The target was the addiction module antidote protein of the HigA family, from Enterobacterales.

Target sequence: MRTKKAEPSTVGEILNEEFLKPMNMSLCKLAELTGMSYSRIRKIIIHNDPISIKEALLLAEVFHTDPDFWINLQNVHHYWHQKCN

Starting nanobody, numbered sequentially along the chain: QVQLQESGGGLVQAGGSLRLSCAASGRTDSINTMGWFRQAPGKEREFVAAIFRSTGLTYDADSVKGRFAISRDNAKNTVYLQMNSLKPEDTAVYYCAAQTRPSGRFGPEEFDYWGQGTQVTVSS

The predicted pose of the binder on its target:
């Protein structure tokens, strides 16, 4: 029953808007760097699919973030839904 | 290339509220993330909060969670720190900082530009 203006940013949204776009990195290049399929990357970005721990660590390695940055981002989204209940 | 100017600091009673502002100028289109740090006398500079400019995603230090909120106004190239339920322990110089490349780390070494700081003093 959440409205979309109350929902926090997803992993896919942050990945695309705060990392890929500013770095001018294509989805093909991200696929090469992570070893993930292009199709999988599109599901994460376009469909906001949840990521696995392995995928979160691959993203952290590519973008040199803290190892837990991406999984914590996903968990914050889950926690937000719990608090709004 | 980027200049940051803090404002809004001052003296406030414990339990009170204060709102800090940080206006960015220069090559502001290069800014990815803005944030706030603080430094009390004799202590190291400590992360307080950060906000991604494009999406508005925020991060808060545990010590201020639930009491402080960072927000932004991209049209004015300004970020704000709303500080509520202030304690004497919040007394510090507060610094605005900016990252120009994406980073998922919020240590002071990850920020490229710094303001001059604004003093916040919380009296009991």
């Amino acid at each position: 029953m959440r409205t979309k203006k109350a929902e926090p940013s997803t992993v896919g949204e942050i990945l695309n808007e705060e990392f890929l776009k500013p770095m001018n990195m294509s989805l093909c290049k991200l696929a090469e760097l992570t070893g993930m399929s292009y199709s999988r990357i599109r599901k994460i970005i376009i469909h906001n699919d949840p990521i696995s721990i392995k995928e979160a660590l691959l993203l952290a390695e590519v973008f040199h973030t803290d190892p837990d940055f991406w999984i914590n981002l996903q968990n914050v989204h889950h926690y937000w839904h719990q608090k709004c209940n | 290339q980027v200049q940051l100017q803090e404002s809004g600091g001052g003296l406030v009673q414990a339990g009170g509220s204060l709102r800090l502002s940080c206006a960015a100028s220069g090559r502001t289109d290069s800014i990815n993330t803005m944030g706030w740090f603080r430094q009390a006398p004799g202590k190291e500079r400590e992360f307080v909060a950060a906000i991604f400019r494009s999406t508005g995603l925020t991060y808060d230090a545990d010590s201020v969670k639930g009491r402080f909120a960072i927000s932004r106004d991209n049209a004015k190239n300004t970020v704000y720190l709303q500080m509520n339920s202030l304690k004497p322990e919040d007394t510090a110089v507060y610094y605005c900082a900016a990252q120009t490349r994406p980073s998922g780390r919020f240590g002071p070494e990850e920020f490229d530009y710094w303001g001059q700081g604004t003093q916040v003093t919380v009296s009991s």

All structures and effects described here came from computational prediction, and none was measured.

## Mutant 1: Phe52→Ile

Phe52, in the binder's CDR2 loop, rested against target Glu18 and Phe69. Replacing it with isoleucine was predicted to weaken binding, and the mutant could not be placed reliably on the target. Isoleucine is also hydrophobic, but its branched side chain probably could not replace the broad face of an aromatic ring. The starting design remained the baseline.

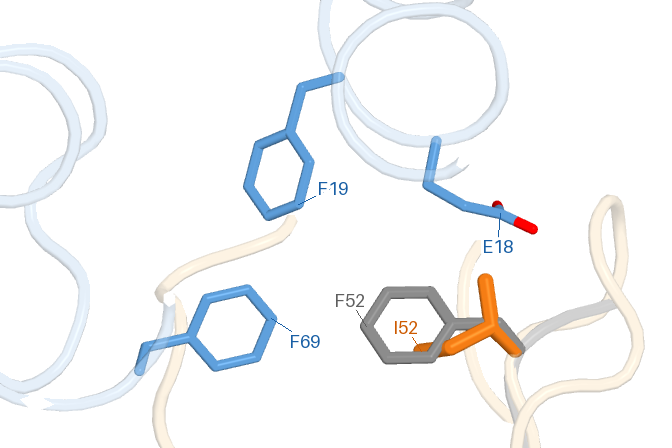
Phe52→Ile laid onto the baseline pose, with the old side chain in gray, the new one in orange, and target Glu18, Phe19 and Phe69 in blue. Here and below, any dashes link polar atoms that lie close in one sampled model; the description keeps to bonds found in a majority of the models.

## Mutant 2: Ser54→Gly

Ser54 in CDR2 made a hydrogen bond to target Glu18 through its backbone. The glycine mutant ranked about the same as the baseline and was not adopted. The bond survived, which probably explained why the serine side chain could be removed at so little cost.

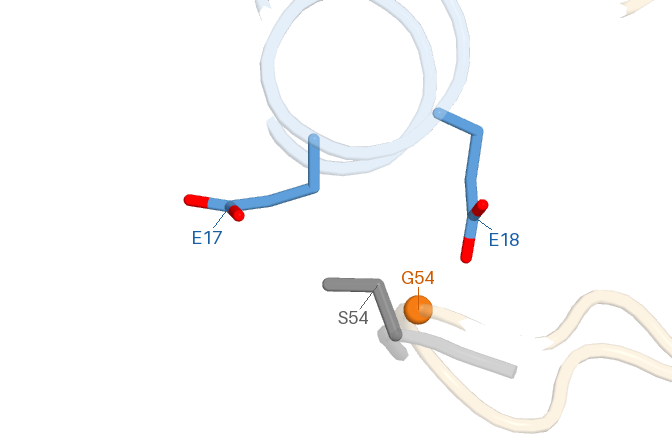
Ser54→Gly beside target Glu17 and Glu18.

## Mutant 3: Tyr59→Arg + Pro102→Met

Tyr59 in CDR2 lay against target Phe69, while Pro102 in CDR3 touched target Phe19 and Met23. Together, the two mutations were computed to be unfavorable and were dropped. No dependable binding pose emerged. A charge beside a hydrophobic ring or the loss of proline's rigidity could have been responsible, but the pair did not separate these effects.

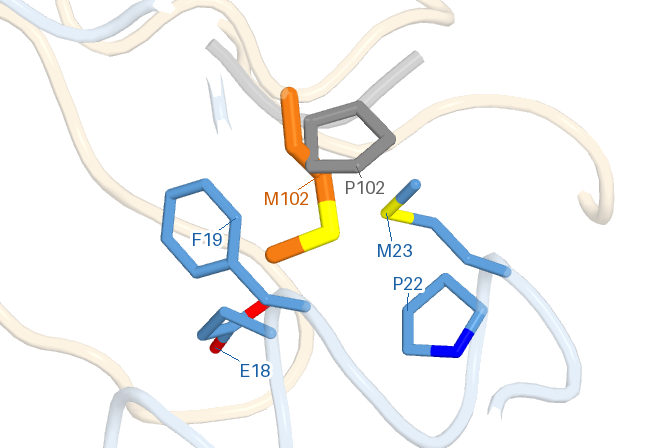
Pro102→Met laid onto the baseline pose, near target Glu18, Phe19, Pro22 and Met23.

## Mutant 4: Thr55→Ala

Thr55 in CDR2 nestled among target Ile14, Glu17 and Glu18, and hydrogen-bonded to Glu18 through both backbone and side chain. The alanine mutant was expected to be a weaker binder, so threonine stayed. The mutant's position on the target was uncertain. Alanine lacks the hydroxyl and is smaller, so it likely gave up both a hydrogen bond and some packing.

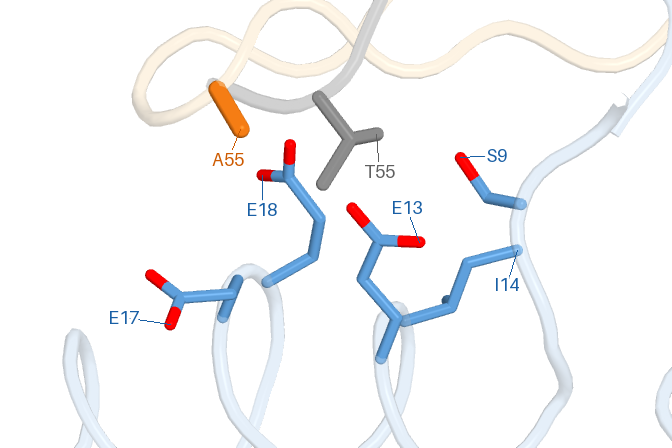
Thr55→Ala with target Ser9, Glu13, Ile14, Glu17 and Glu18.

## Mutant 5: Thr55→Asn

Asparagine offered a different polar group where binder Thr55 had bonded to target Glu18. This mutant ranked worse than the baseline and was set aside, with no convincing model of its complex. Polarity alone was apparently not enough: an amide reaches farther than threonine's hydroxyl and bonds at different angles.

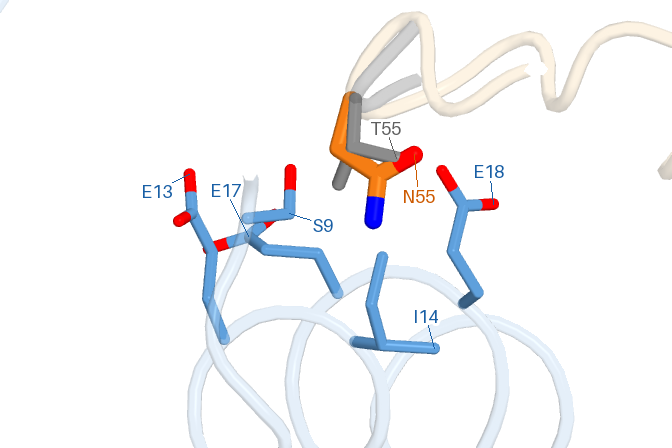
Thr55→Asn superimposed on the baseline pose, among target Ser9, Glu13, Ile14, Glu17 and Glu18.

## Mutant 6: Leu57→Met + Gly104→Ser

Leu57 in CDR2 contacted target Ile14 and Leu73, and Gly104 in CDR3 only grazed target Phe19, Thr65, Asp66 and Phe69. The combination was predicted to weaken binding, and neither mutation was kept. The pose was too uncertain to interpret. Serine may have crowded a place where the loop passed close to the target, although the longer, more flexible methionine could also have contributed.

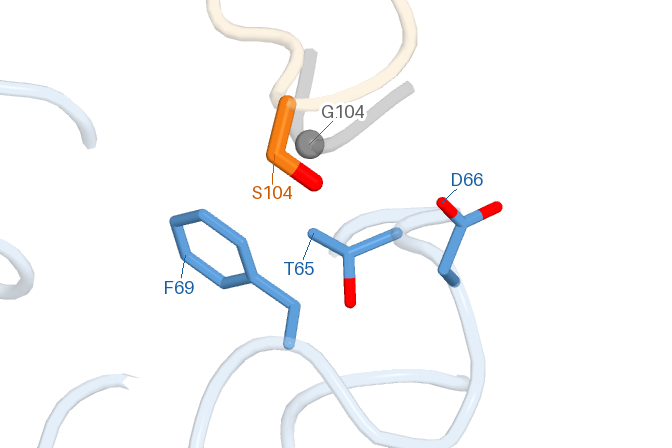
Gly104→Ser near target Thr65, Asp66 and Phe69.

## Mutant 7: Gly56→Val + Arg105→Asp

Gly56 in CDR2 made only glancing contact with target Glu18. Arg105 in CDR3 lay along target Thr65 and Asp66, formed a salt bridge with Asp66, and hydrogen-bonded to the backbone of target His64. The double mutant ranked worse, leaving the baseline unchanged. It had no well-defined pose. An aspartate facing target Asp66 would plausibly turn attraction into repulsion, but valine might also have strained the CDR2 turn.

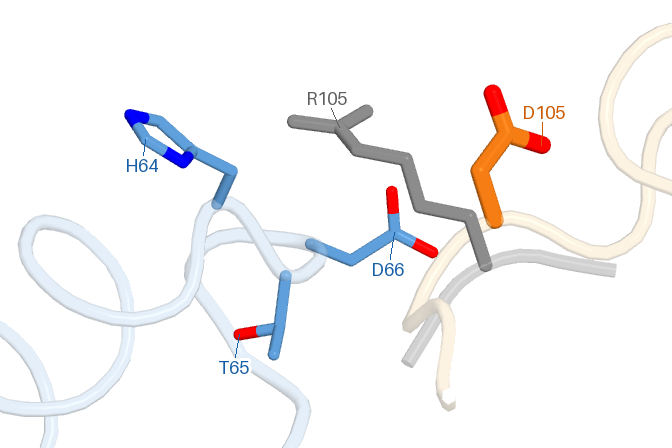
Arg105→Asp laid onto the baseline pose, beside target His64, Thr65 and Asp66.

## Mutant 8: Thr55→His

Histidine brought a ring into the space that binder Thr55 filled between target Ile14, Glu17 and Glu18. The mutation was computed to be unfavorable and was discarded, with no trustworthy contacts to inspect. Taken with alanine and asparagine, it suggested that this site needed threonine's particular combination of compact shape and hydroxyl group.

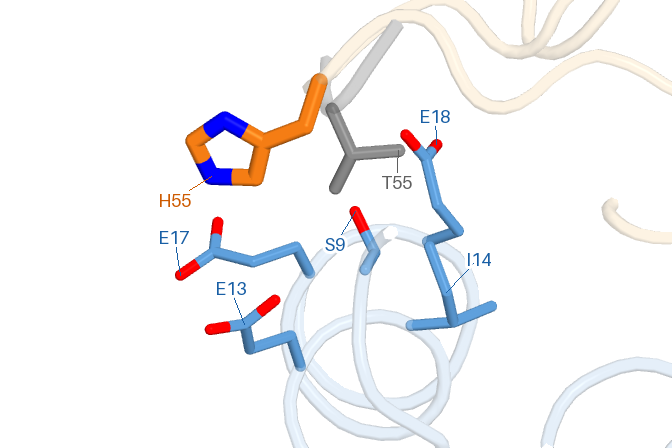
Thr55→His among target Ser9, Glu13, Ile14, Glu17 and Glu18.

## Mutant 9: Gly104→Leu

Binder Gly104, which skimmed target Phe19, Thr65, Asp66 and Phe69, was now changed alone. A weaker binder was expected with leucine there, and glycine was retained. The prediction did not settle on a reliable complex. Although nearby aromatic rings can make a hydrophobic side chain look attractive, the loop probably needed the close approach or backbone freedom that glycine allows.

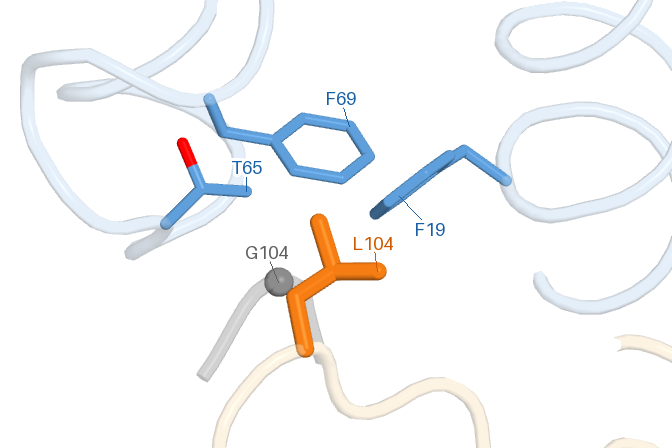
Gly104→Leu with target Phe19, Thr65 and Phe69.

## Mutant 10: Phe52→Tyr + Gly104→Ile

This pair added a hydroxyl to binder Phe52, which touched target Glu18 and Phe69, and a branched side chain to binder Gly104, which brushed the surface around target Asp66. It was predicted to weaken binding and was not carried forward. The binding arrangement was unresolved. The leucine result made Ile104 a reasonable suspect, while the effect of Tyr52 alone remained unknown.

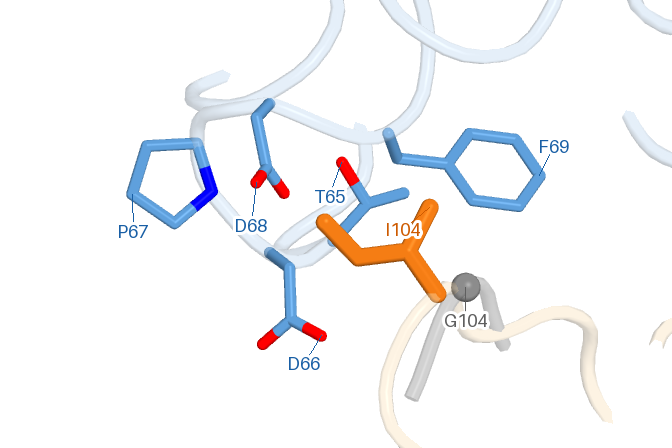
Gly104→Ile overlaid on the baseline pose, with target Thr65, Asp66, Pro67, Asp68 and Phe69.

## Mutant 11: Leu57→Gly

This mutation removed the CDR2 side chain that leaned on target Ile14 and Leu73. The mutant was expected to be a stronger binder and became the baseline.

Gly57 made only faint contact with target Ser9 and Ile14, but its neighbors engaged more closely. Binder Phe52 reached target Ile14, the Ser54 side chain hydrogen-bonded to target Glu18, and Tyr59 bonded to target Asn72. Binder Pro102 lost its packing against target Met23. Removing bulk or freeing the backbone may have let CDR2 settle more snugly, outweighing the loss of leucine's own contacts.

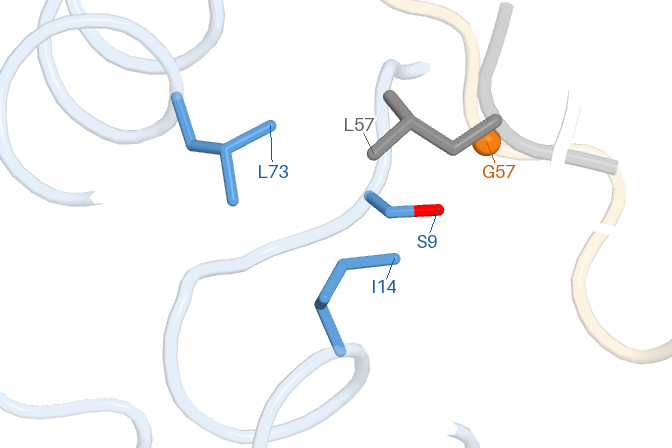
Leu57→Gly beside target Ser9, Ile14 and Leu73.

## Mutant 12: Ser54→Asn + Gly104→Trp

In the new baseline, binder Ser54 hydrogen-bonded to target Glu18, and binder Gly104 shared a backbone-to-backbone hydrogen bond with target Asp66. Changing both gave a mutant that ranked far worse and was rejected. No credible pose was found. Bulky tryptophan was the likelier cause, given the earlier results at position 104, though this pair could not establish that.

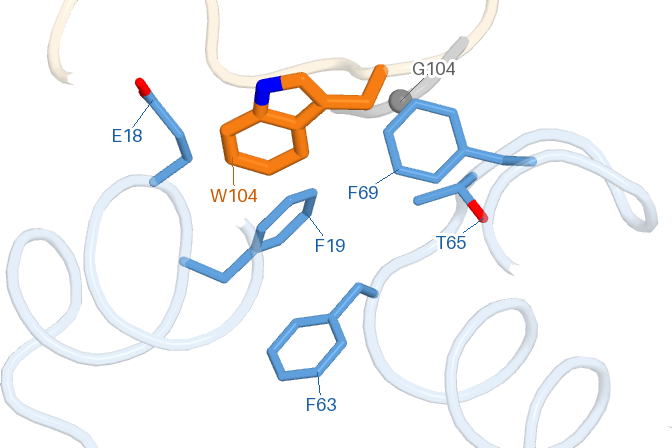
Gly104→Trp with target Glu18, Phe19, Phe63, Thr65 and Phe69.

## Mutant 13: Arg53→Pro

Arg53 in CDR2 had no consistent contact with the target. Proline there was computed to be unfavorable, so the baseline stood. The mutant's placement was unreliable, and no direct contact accounted for the result. Proline restricts the backbone and removes its amide hydrogen, so it may have distorted the loop that presented binder Phe52, Ser54 and Thr55.

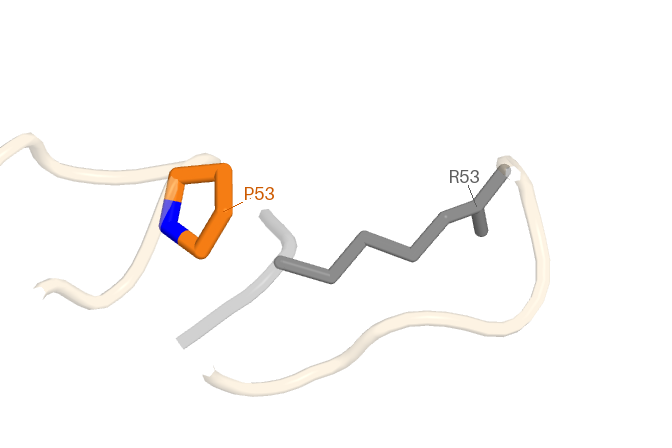
Arg53→Pro, with no target residue close enough to be drawn.

## Mutant 14: Thr33→Ile + Ser54→Asn

Thr33 in CDR1 made no persistent target contact, while Ser54 in CDR2 bonded to target Glu18. The pair was predicted to strengthen binding greatly, and both mutations joined Gly57 in the baseline.

Asn54 pressed against target Glu18, bonded to it through backbone and side chain, and also hydrogen-bonded to the backbone of target Glu17. Elsewhere, binder Asp60 gained a salt bridge with target Lys5. The amide's richer bonding offered a plausible explanation, but Ile33, still without a steady contact, might have helped by shaping the loops, so neither earned sole credit. The result also pointed further toward Trp104 as the problem in mutant 12.

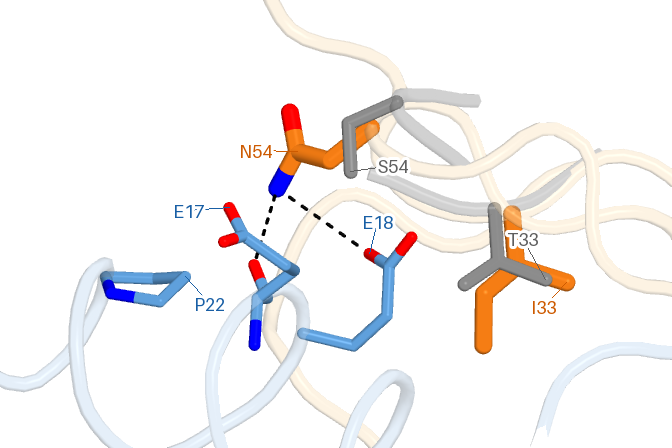
Thr33→Ile + Ser54→Asn with target Glu17, Glu18 and Pro22.

## Mutant 15: Gly57→His + Pro102→Gly

In this baseline, binder Gly57 lightly brushed target Ser9 and Ile14, and binder Pro102 again rested on target Met23. The double mutant was expected to be a much weaker binder and was not kept.

The pose shifted, with His57 lying against target Ser9, Ile14 and Leu73 and Gly102 scarcely reaching target Phe19. Binder Asn32 gained a hydrogen bond to the backbone of target Glu18, and Phe52 traded target Ile14 for Phe19. Binder Tyr59 lost both its bond and its packing with target Asn72. Renewed bulk at position 57 may have undone the closer seating of CDR2, while losing proline may have loosened CDR3.

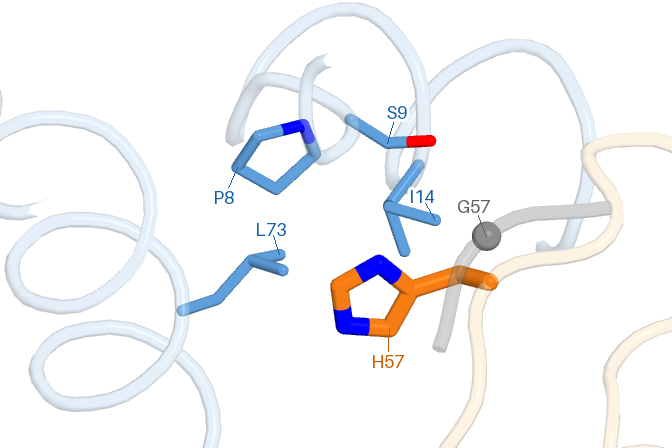
Gly57→His near target Pro8, Ser9, Ile14 and Leu73.

## Mutant 16: Phe52→Leu

Binder Phe52 now spanned target Ile14, Glu18 and Phe69. With leucine in its place, the mutant ranked far worse, and phenylalanine stayed. The complex could not be modelled with confidence. As with isoleucine, a smaller aliphatic side chain seemed unable to bridge the surface that the flat ring covered.

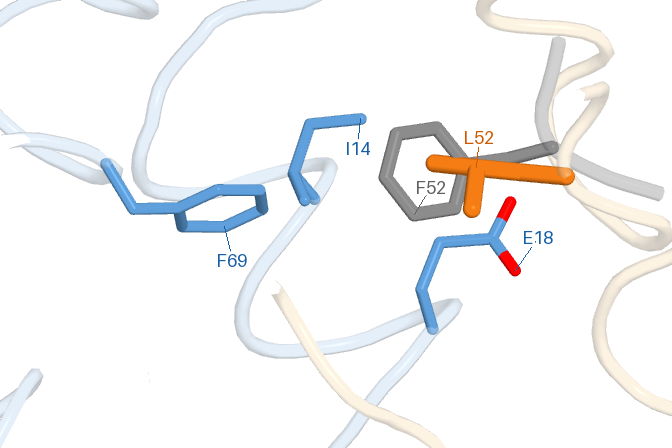
Phe52→Leu with target Ile14, Glu18 and Phe69.

## Mutant 17: Gly57→Ser + Pro102→Gln

Polar residues replaced binder Gly57, which hovered by target Ser9 and Ile14, and binder Pro102, which contacted target Met23. The combination was computed to be highly unfavorable and was dropped.

Ser57 kept the same faint contacts, Gln102 lay against target Pro22 instead of Met23, and binder Phe52 lost touch with target Ile14. Glutamine may have suited the hydrophobic patch poorly, or even a small side chain at position 57 may have disturbed CDR2. The two effects could not be separated.

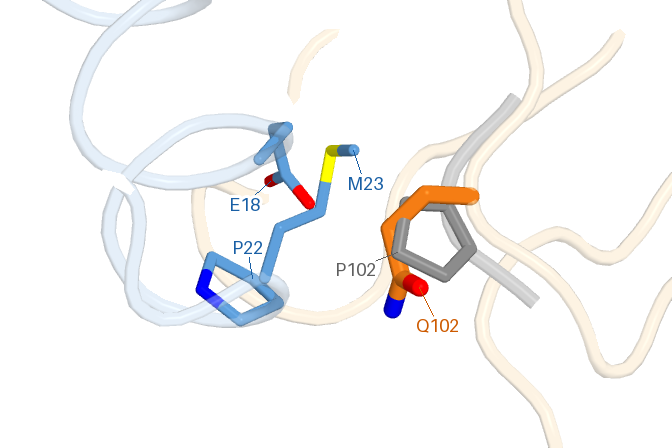
Pro102→Gln beside target Glu18, Pro22 and Met23.

## Mutant 18: Gln99→Leu

Gln99 in CDR3 had no stable contact with the target. Leucine was predicted to strengthen binding and was added to the baseline. It made no steady target contact either, and binder Phe106 lost a backbone hydrogen bond to target Asp66, so the contacts did not explain the gain. Better packing within the nanobody was one possibility.

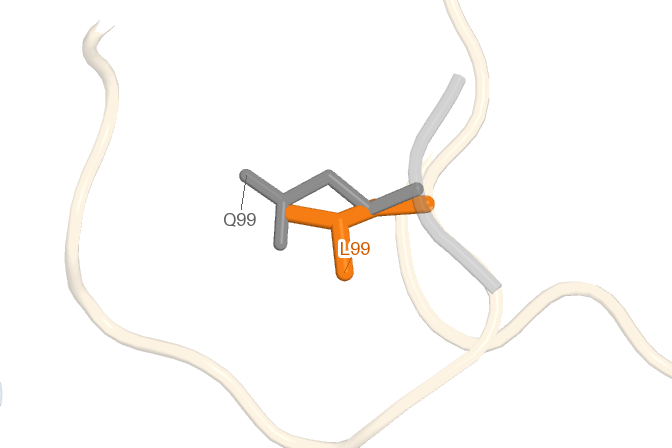
Gln99→Leu, with no target residue near enough to be shown.

## Mutant 19: Tyr59→His

Binder Tyr59 lay across target Phe69, Asn72 and Leu73 and hydrogen-bonded to Asn72. Histidine was predicted to weaken binding sharply, so tyrosine was retained. His59 held no consistent contact with the target. Its smaller, more polar ring probably could neither cover the hydrophobic surface nor reach as far as the tyrosine hydroxyl.

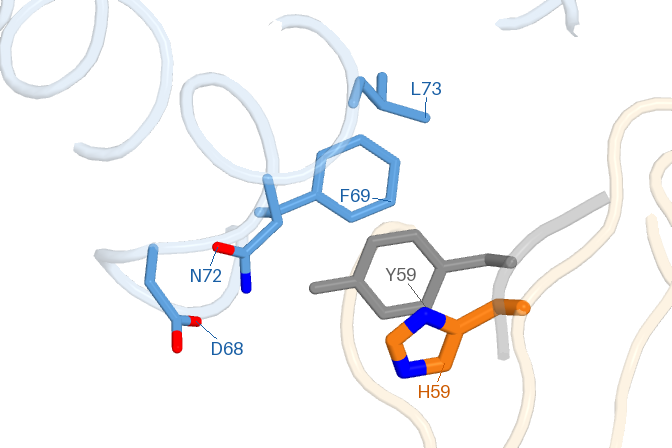
Tyr59→His with target Asp68, Phe69, Asn72 and Leu73.

## The final design and what the predictions favored

The best design was mutant 18, carrying Thr33→Ile + Ser54→Asn + Leu57→Gly + Gln99→Leu. It ranked far better than the starting nanobody, and its interface was predicted with confidence.

Final sequence: QVQLQESGGGLVQAGGSLRLSCAASGRTDSINIMGWFRQAPGKEREFVAAIFRNTGGTYDADSVKGRFAISRDNAKNTVYLQMNSLKPEDTAVYYCAALTRPSGRFGPEEFDYWGQGTQVTVSS

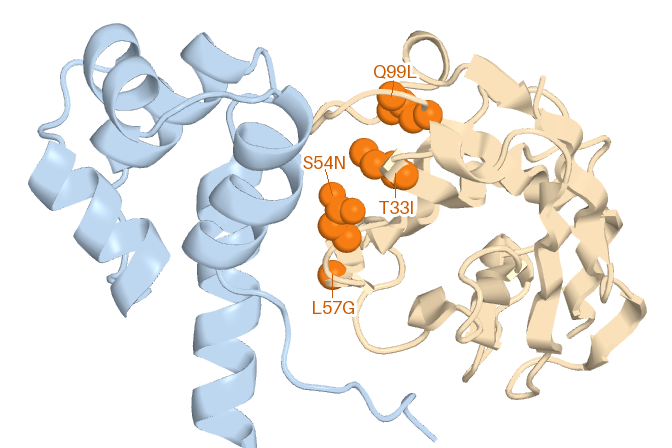
The whole final complex, with the target in pale blue, the binder in pale orange, and side chains that differ from the start as orange spheres.

The predictions favored a binder whose CDR2 combined aromatic packing with compact hydrogen-bonding groups. Phenylalanine at position 52 covered target Ile14, Glu18 and Phe69, while tyrosine at 59 covered target Phe69 and Leu73 and bonded to Asn72. Threonine at 55 and asparagine at 54 gripped target Glu17 and Glu18, although Asn54 was favored only in a pair with Ile33. Glycine at 57 appeared to let these neighbors sit closely.

In CDR3, the favored arrangement placed Pro102 against target Phe19 and Met23, with Gly104 bonding backbone to backbone with target Asp66. Binder Arg105 lay along target His64 and Thr65, without its original salt bridge, and Phe106 met target Phe69. Leucine at 99 seemed to help indirectly. Binder Thr58 and Asp60 also engaged target Lys5, and framework Ala69 touched target Thr3, though these positions were never varied.

The clearest things to avoid were aliphatic replacements for Phe52, histidine at 59, proline at 53, a bulky residue at 104, and any of the tested substitutes for Thr55. Replacing Gly56 or Pro102, reversing the charge at 105, and restoring a side chain at 57 were disfavored only in pairs, so those warnings were less certain. Overall, the predictions favored aromatic rings on the target's hydrophobic patch, short polar side chains around its Glu18, and glycine where the binder's loops passed close to its surface.